Side-chain replacements in a minibinder against a lipocalin-like protein

A surface of strands and loops that mixes aromatic, aliphatic and charged groups poses a problem of fit: a helical binder must cover the nonpolar patches without crowding them or stranding a charge. The target here was a lipocalin-like domain-containing protein from Cytophagales, and the binder had 91 residues. Nothing was tested in the laboratory, so all structures and effects on binding are computed predictions.

Target sequence: MILRNKLPLALSVLMVACSAAATSPEEARDFLVAVPEWTISEVYVNDALSFKDGKEVANFGGVSFNRYMASVQFRPDGAFVGKYSDREAATILHWEVDQAQKAIIVTAADSSQAERSGWVIAPRSVEPESFEMTTETAAFDYPRVTRILLKFKKKE

Starting binder sequence: MSDDFDREIDRAKELVLKLAKRIENYMENNDLSDEEKDKLEDILDQAFALLAFLQAMRFDSNSEFLEEIDEQYAKIRQKLQEVIDEIEEEQ

The two are predicted to dock like this:
Amino acid sequence: MILRNKLPLALSVLMVACSAAATSPEEARDFLVAVPEWTISEVYVNDALSFKDGKEVANFGGVSFNRYMASVQFRPDGAFVGKYSDREAATILHWEVDQAQKAIIVTAADSSQAERSGWVIAPRSVEPESFEMTTETAAFDYPRVTRILLKFKKKE
Amino acid sequence: MSDDFDREIDRAKELVLKLAKRIENYMENNDLSDEEKDKLEDILDQAFALLAFLQAMRFDSNSEFLEEIDEQYAKIRQKLQEVIDEIEEEQ
Repeated sequence: MILRNKLPLALSVLMVACSAAATSPEEARDFLVAVPEWTISEVYVNDALSFKDGKEVANFGGVSFNRYMASVQFRPDGAFVGKYSDREAATILHWEVDQAQKAIIVTAADSSQAERSGWVIAPRSVEPESFEMTTETAAFDYPRVTRILLKFKKKE
Repeated sequence: MSDDFDREIDRAKELVLKLAKRIENYMENNDLSDEEKDKLEDILDQAFALLAFLQAMRFDSNSEFLEEIDEQYAKIRQKLQEVIDEIEEEQ
């Protein structure tokens, strides 16, 4: 029995929306630095939406999440500039490419800290006009994940 | 000052984690209705939300966060005690 090779090219039409995402940590770095200022668009706490487009959507039993970085900047010298509100002074953190994780990490400015708990940015989440960053997963004996995910957009 | 803040964050994480483990142990060791389980799961979700918050706040040396964390922990602990008292009265 001969298998008829009539696989039409039309079936490949479902391929991809063009992926604008970075393909390396270095490309992600370049995208992050190229945007002068990023603004927060969404916040997720343990995978539940809590903030979207300027509005707090959930208040997990009274736990306040209004203290997330409203805007961030990635300076070429490794300074990460975070602002929580228009009236607060900027918080200065450190960012770098971590080759072991193949990711961009955001940590305390004092690199002598014993534990490097912080934010992680996967290159595949980084596009010219948006990116995500997450806290590290907490180490628990339980199956629950404790994570905050922030989504940013290019400031218009 | 940053060493004191990091220690207080670590202490708070330990307290909240112990509370979460206590809730899960209670649910495992007691025969609970679906409604009772749902109440305890809601409190457990609040505890895990507070843990996620503590993970994110390690970089902020603002003592106002420590006061907010202590308040939220106390509220969660009080809610848990009220639910447990209610469950044990109904037996």

Each mutant was made from, and compared with, the incumbent, the best design up to that point. Replacements always refer to the binder.

The first mutant was E24A/A49L/F65V. Glu24 in helix 1 had rested on target Tyr142, Ala49 in helix 2 on target Phe60 and Phe65, and the binder's own Phe65, in a loop, on target Arg67. Predicted affinity was much lower. No reliable pose emerged; leucine may have been too bulky for the space beside the two rings.

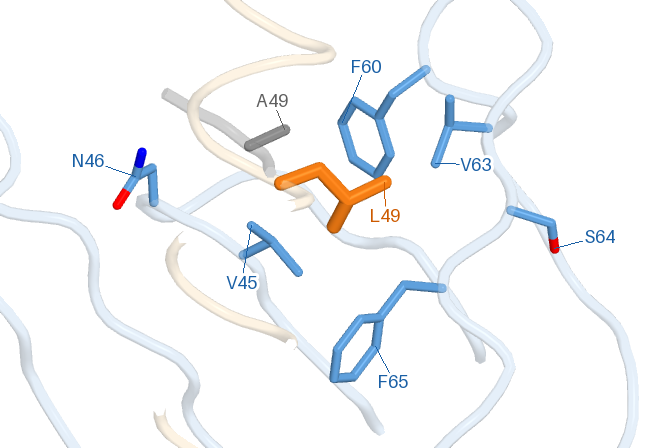
A49L near target Phe60 and Phe65, with the old side chain gray, the new one orange and target residues blue. Dashes in these pictures mark polar contacts in a single prediction; some don't hold up in repeat predictions, and the text doesn't count them.

In L17I/A56W, Leu17 of helix 1 had touched target Phe140 and Tyr142, and Ala56 of helix 2 target Trp119. The pair was predicted to weaken binding. The binder's placement became uncertain, perhaps because an indole could not fit where a methyl group had been.

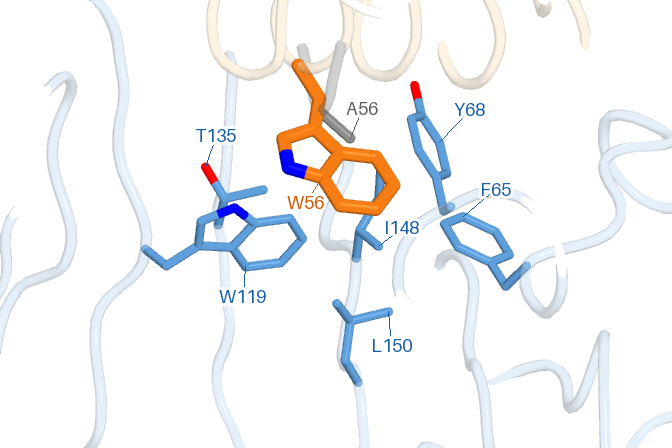
A56W among target Phe65, Trp119 and Ile148.

D6E/F59E/Q72R altered all three helices. Asp6 had grazed target Gln113, Phe59 had lain against target Leu93, Ala108 and Ser117 through Trp119, and Gln72 had touched target Val63 and hydrogen-bonded to the target's Gly62 backbone. A large predicted loss followed, with no dependable pose. Placing a carboxylate on the patch that Phe59 had covered was plausibly costly.

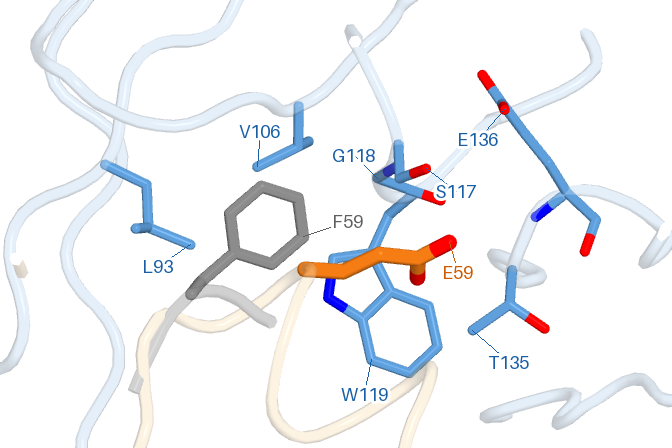
F59E, overlaid on the earlier pose, near target Leu93, Ser117 and Trp119.

A49V/K79Q replaced the alanine facing target Phe60 and Phe65, and a helix 3 lysine that brushed target Gly61. This was expected to reduce affinity. The complex was poorly defined, and the branched valine, which also suits helices less than alanine does, seemed the likelier cause.

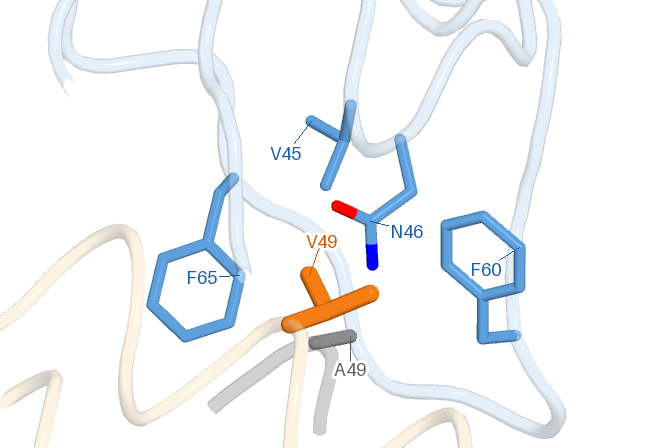
A49V beside target Val45, Phe60 and Phe65.

E41V/Q55Y/F59R lay entirely in helix 2. Glu41 had formed a salt bridge with target Arg144, Gln55 had skimmed target Thr137 and Ala138, and Phe59 had covered the patch around target Trp119. Predicted affinity was lower, and the binding mode was unresolved. Losing the ion pair or again putting a charge at position 59 could have been responsible.

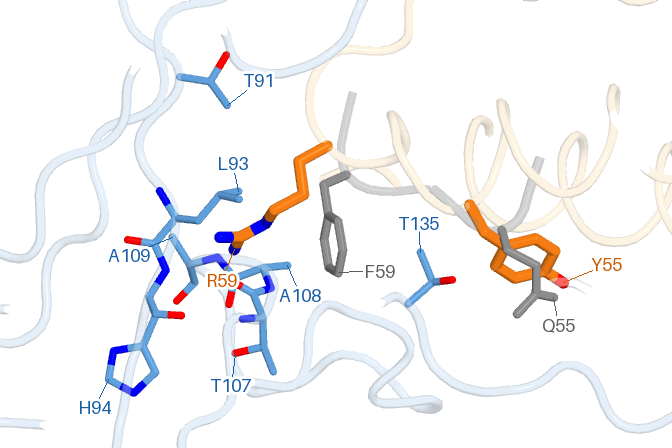
F59R and Q55Y, overlaid on the earlier pose, near target Leu93, Ala108 and Thr135.

In F65L/K79R, binder Phe65 had leaned on target Arg67, while Lys79 had scarcely reached target Gly61. The result was a predicted loss. No trustworthy pose was available, but leucine lacks the flat aromatic face that favors contact with arginine.

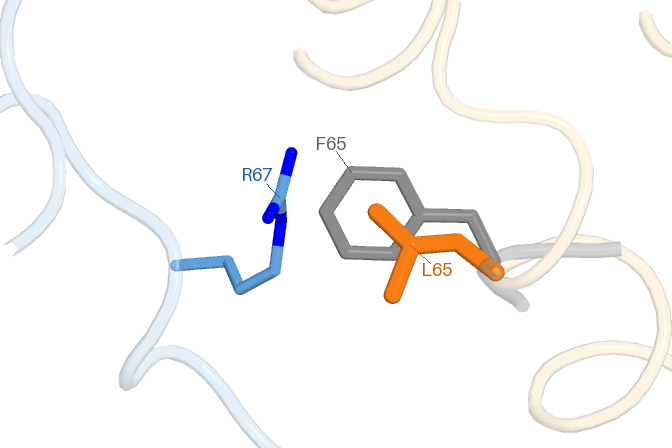
F65L, overlaid on the earlier pose, beside target Arg67.

F48L/A52K/F65W changed two helix 2 residues and the loop residue on target Arg67. Phe48 had contacted target Arg144 and Thr146, with a backbone hydrogen bond to target Asn46, and Ala52 had sat against target Thr146 and Ile148. Binding was predicted to weaken greatly. The binder had no clear placement, possibly because a long, charged lysine could not occupy the alanine's space.

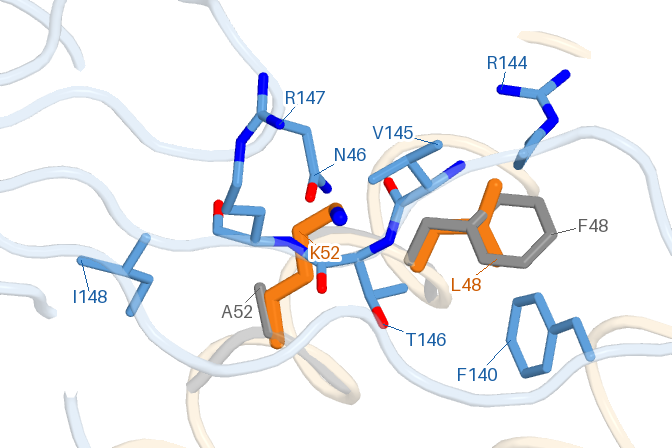
A52K and F48L, overlaid on the earlier pose, near target Arg144, Thr146 and Ile148.

F53M/D60E also fell in helix 2, where Phe53 had met target Phe65 and Asp60 had only just reached target Tyr84. These replacements were expected to reduce affinity. Without a reliable pose, the contacts gave no explanation.

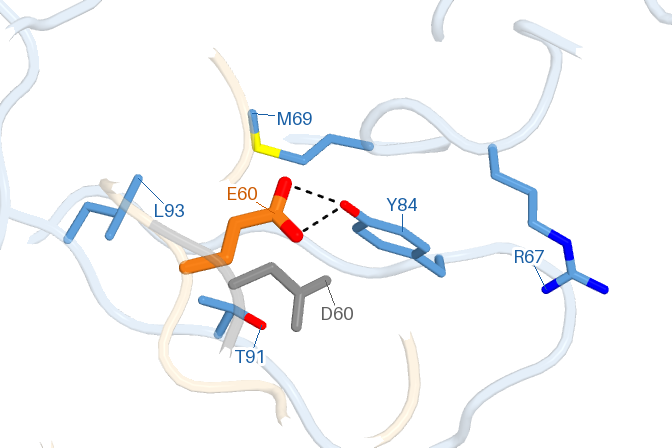
D60E near target Arg67, Met69 and Tyr84.

K21G/F48Y removed a helix 1 side chain from target Tyr142 and added a hydroxyl to the ring on target Arg144 and Thr146. Predicted affinity was higher, and this mutant became the incumbent. Gly21 made no lasting contact, while Tyr48 kept the backbone bond to target Asn46 and lay against target Tyr142, Pro143 and Arg144. Binder Leu51 also reached target Tyr142 as Glu24 left it, and binder Leu17 and Leu51 lost target Phe140. Helix 2 may have engaged this loop better, though neither replacement was isolated.

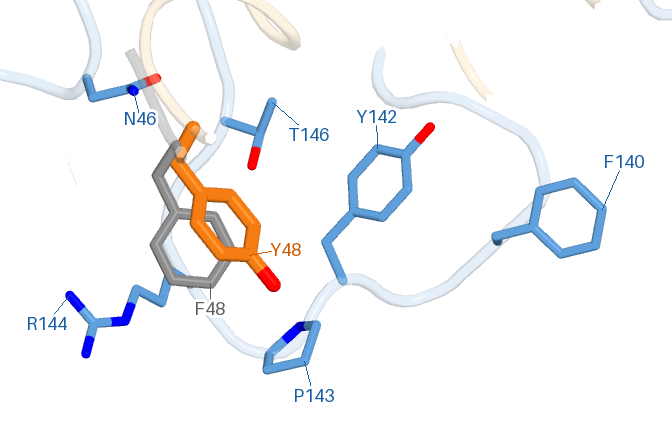
F48Y beside target Asn46, Tyr142, Pro143 and Arg144.

In L51I/F53M/S61R, Leu51 had touched target Tyr142 and Thr146, Phe53 target Phe65 and Tyr68, and the loop residue Ser61 nothing consistently. A large predicted gain made this the new incumbent. Ile51 kept both partners, Met53 contacted target Phe65 and Arg67, and Arg61 reached target Ala108. Binder Phe59 gained target Glu136, and Asp60 now touched and hydrogen-bonded to target Trp119. The flexible methionine may have let the helix end settle closer, but its earlier showing alongside D60E suggested that any benefit depended on context.

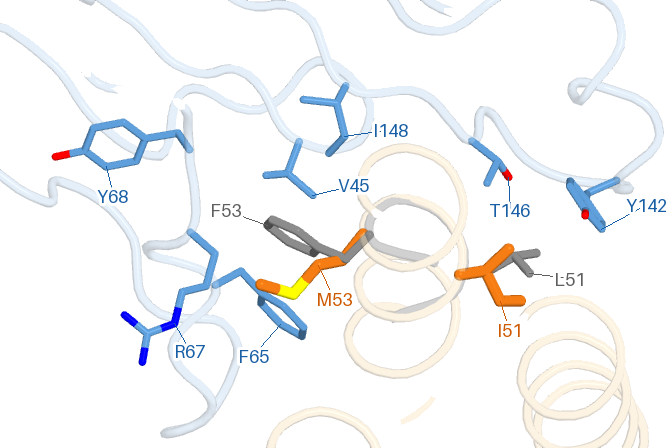
F53M and L51I near target Phe65, Arg67, Tyr142 and Thr146.

S2V/Y48F/M53F restored two phenylalanines and replaced a serine that grazed target Asp110. Tyr48 had rested on target Pro143 and Arg144, and Met53 on target Phe65 and Arg67. The combination was predicted to weaken binding. Val2 had no stable partner, and Phe48 kept the backbone bond and touched target Tyr142, Arg144 and Thr146. Phe53 only brushed target Arg67 and Ile148, while binder Ile51 lost target Tyr142, so poorer packing along helix 2 was a possible reason.

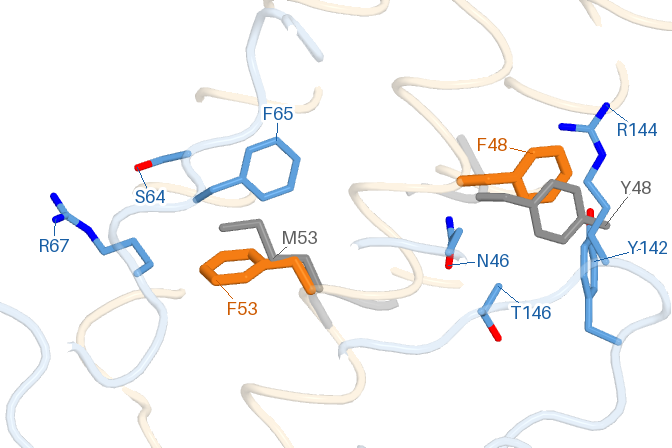
Y48F and M53F near target Phe65, Arg67, Tyr142 and Arg144.

G21K/A56V replaced a glycine with no regular partner and the alanine against target Trp119 and Ile148. Predicted affinity was far lower. Lys21 found no lasting contact, and Val56 retained only target Trp119. Binder Tyr48 lost its backbone bond, Ile51 lost target Thr146 and Ala52 lost target Arg147, as though valine had levered the helix away.

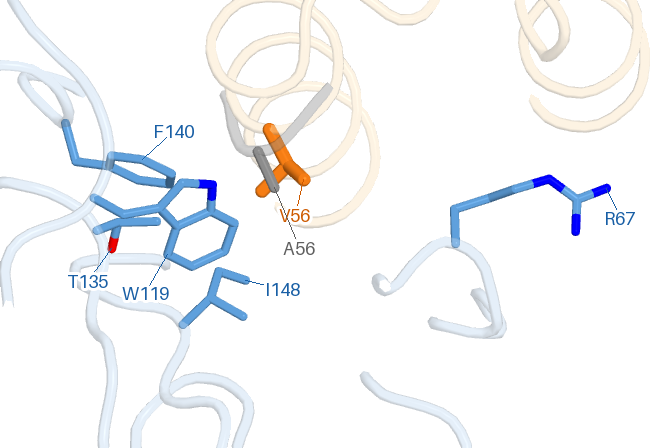
A56V between target Trp119 and Ile148.

D60N/E68N/Q72M removed two negative charges. Asp60 had touched target Met69 and hydrogen-bonded to target Tyr84 and Trp119; in helix 3, Glu68 had paired with target Arg67, and Gln72 had contacted target Val63 and Phe65. The mutant was expected to reduce affinity sharply. Its pose was uncertain, but asparagine accepts hydrogen bonds less strongly than a carboxylate and cannot form a salt bridge.

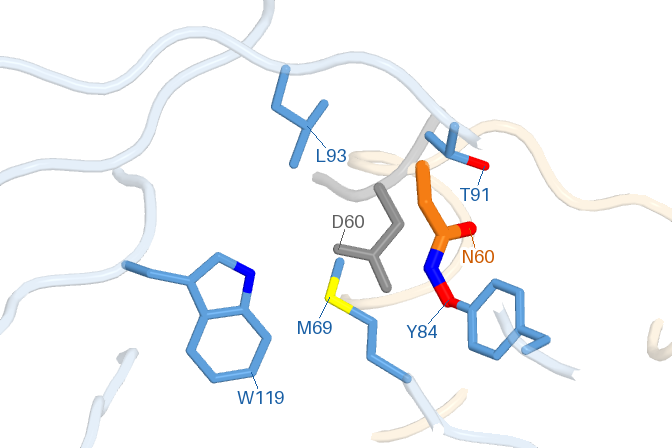
D60N near target Met69, Tyr84 and Trp119.

A56V/E68Y changed the alanine on target Trp119 and Ile148 and the glutamate paired with target Arg67. It gave a predicted loss. Val56 touched target Tyr68 and Trp119, whereas the binder's new Tyr68 merely skimmed target Ser64. Binder Ala52 lost target Thr146 and Arg147, again suggesting displacement by valine, although the missing salt bridge could also have mattered.

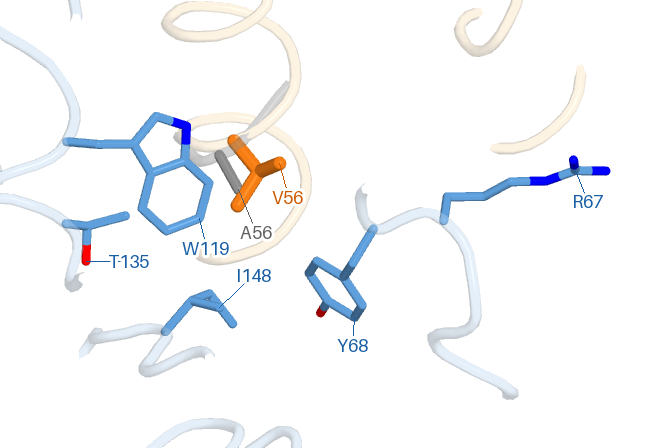
A56V among target Tyr68, Trp119 and Ile148.

In A49G/F65N, Ala49 had faced target Phe60 and Phe65, and binder Phe65 had lain on target Arg67 and Tyr84. Predicted affinity was much lower, with no credible pose. Both replacements removed nonpolar surface, and glycine may also have loosened the helix.

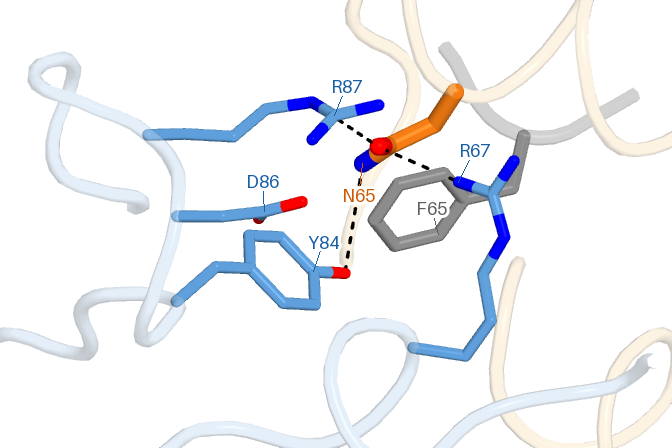
F65N near target Arg67 and Tyr84.

K13L/D45N/A49K replaced a helix 1 lysine hydrogen-bonded to target Tyr142, a helix 2 aspartate paired with target Arg144, and the alanine on target Phe60 and Phe65. Binding was predicted to weaken greatly. The complex could not be placed with confidence; lost polar contacts and a lysine crowded against the rings were both plausible causes.

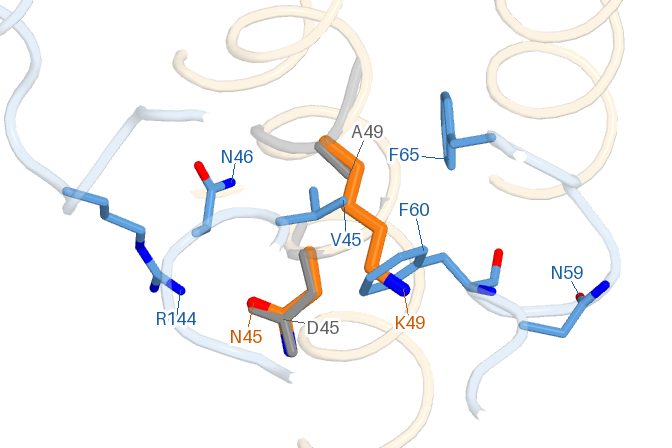
A49K and D45N, overlaid on the earlier pose, near target Phe60, Phe65 and Arg144.

In F59L/Q72E/K75R, Phe59 had contacted target Ser117, Gly118, Thr135 and Glu136, Gln72 target Val63 and Phe65, and Lys75 of helix 3 nothing consistently. These replacements were expected to enhance affinity and were kept. Leu59 lay against target Ser117, Gly118, Trp119 and Thr135, while Glu72 and Arg75 only brushed the loop around target Gly62. Binder Glu64 lost a salt bridge to target Arg87 and approached the like-charged target Glu88. Leucine may have fitted the patch better, but the contacts did not clearly explain the gain.

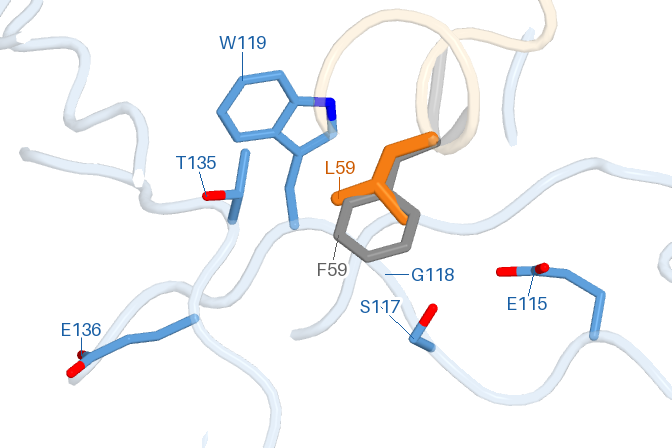
F59L near target Ser117, Gly118, Trp119 and Thr135.

This mutant was the best overall. It carried K21G/F48Y/L51I/F53M/F59L/S61R/Q72E/K75R, had a confidently modelled interface, and had much higher predicted affinity than the starting design.

Final binder sequence: MSDDFDREIDRAKELVLKLAGRIENYMENNDLSDEEKDKLEDILDQAYALIAMLQAMRLDRNSEFLEEIDEEYARIRQKLQEVIDEIEEEQ

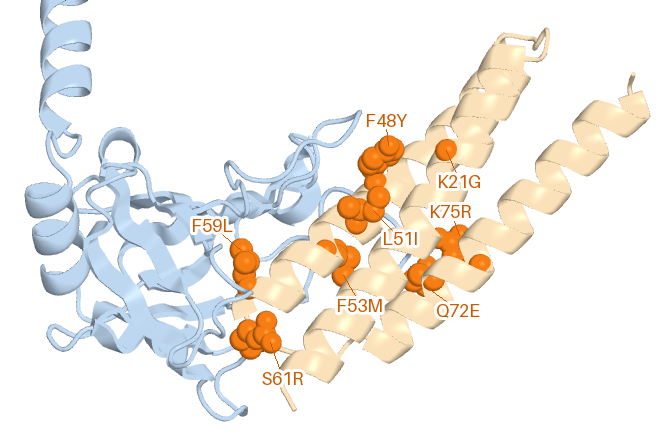
The final complex, with the target pale blue, the binder pale orange and side chains that differ from the start as orange spheres.

Because replacements came in groups, the preferences at single positions remained inferences. The predictions favored an interface carried by helix 2, with alanines at binder position 49 against target Phe60 and Phe65, at 52 against target Thr146 through Ile148, and at 56 against target Trp119. Around these, they favored tyrosine at 48 by target Arg144, isoleucine at 51 on target Tyr142, methionine at 53 on target Phe65, and a nonpolar residue such as leucine at 59. In the following loop, the best design had Arg61 on target Ala108 and kept Phe65 on target Arg67 and Tyr84.

The favored polar contacts came from binder carboxylates: Glu41 and Asp45 with target Arg144, Asp60 with target Tyr84 and Trp119, and Glu68 with target Arg67. The changes to avoid, judged by the predicted losses they accompanied, were enlarging any of the three alanines, shrinking Ala49 to glycine, putting a charge at 59, replacing binder Phe65, and neutralizing those carboxylates.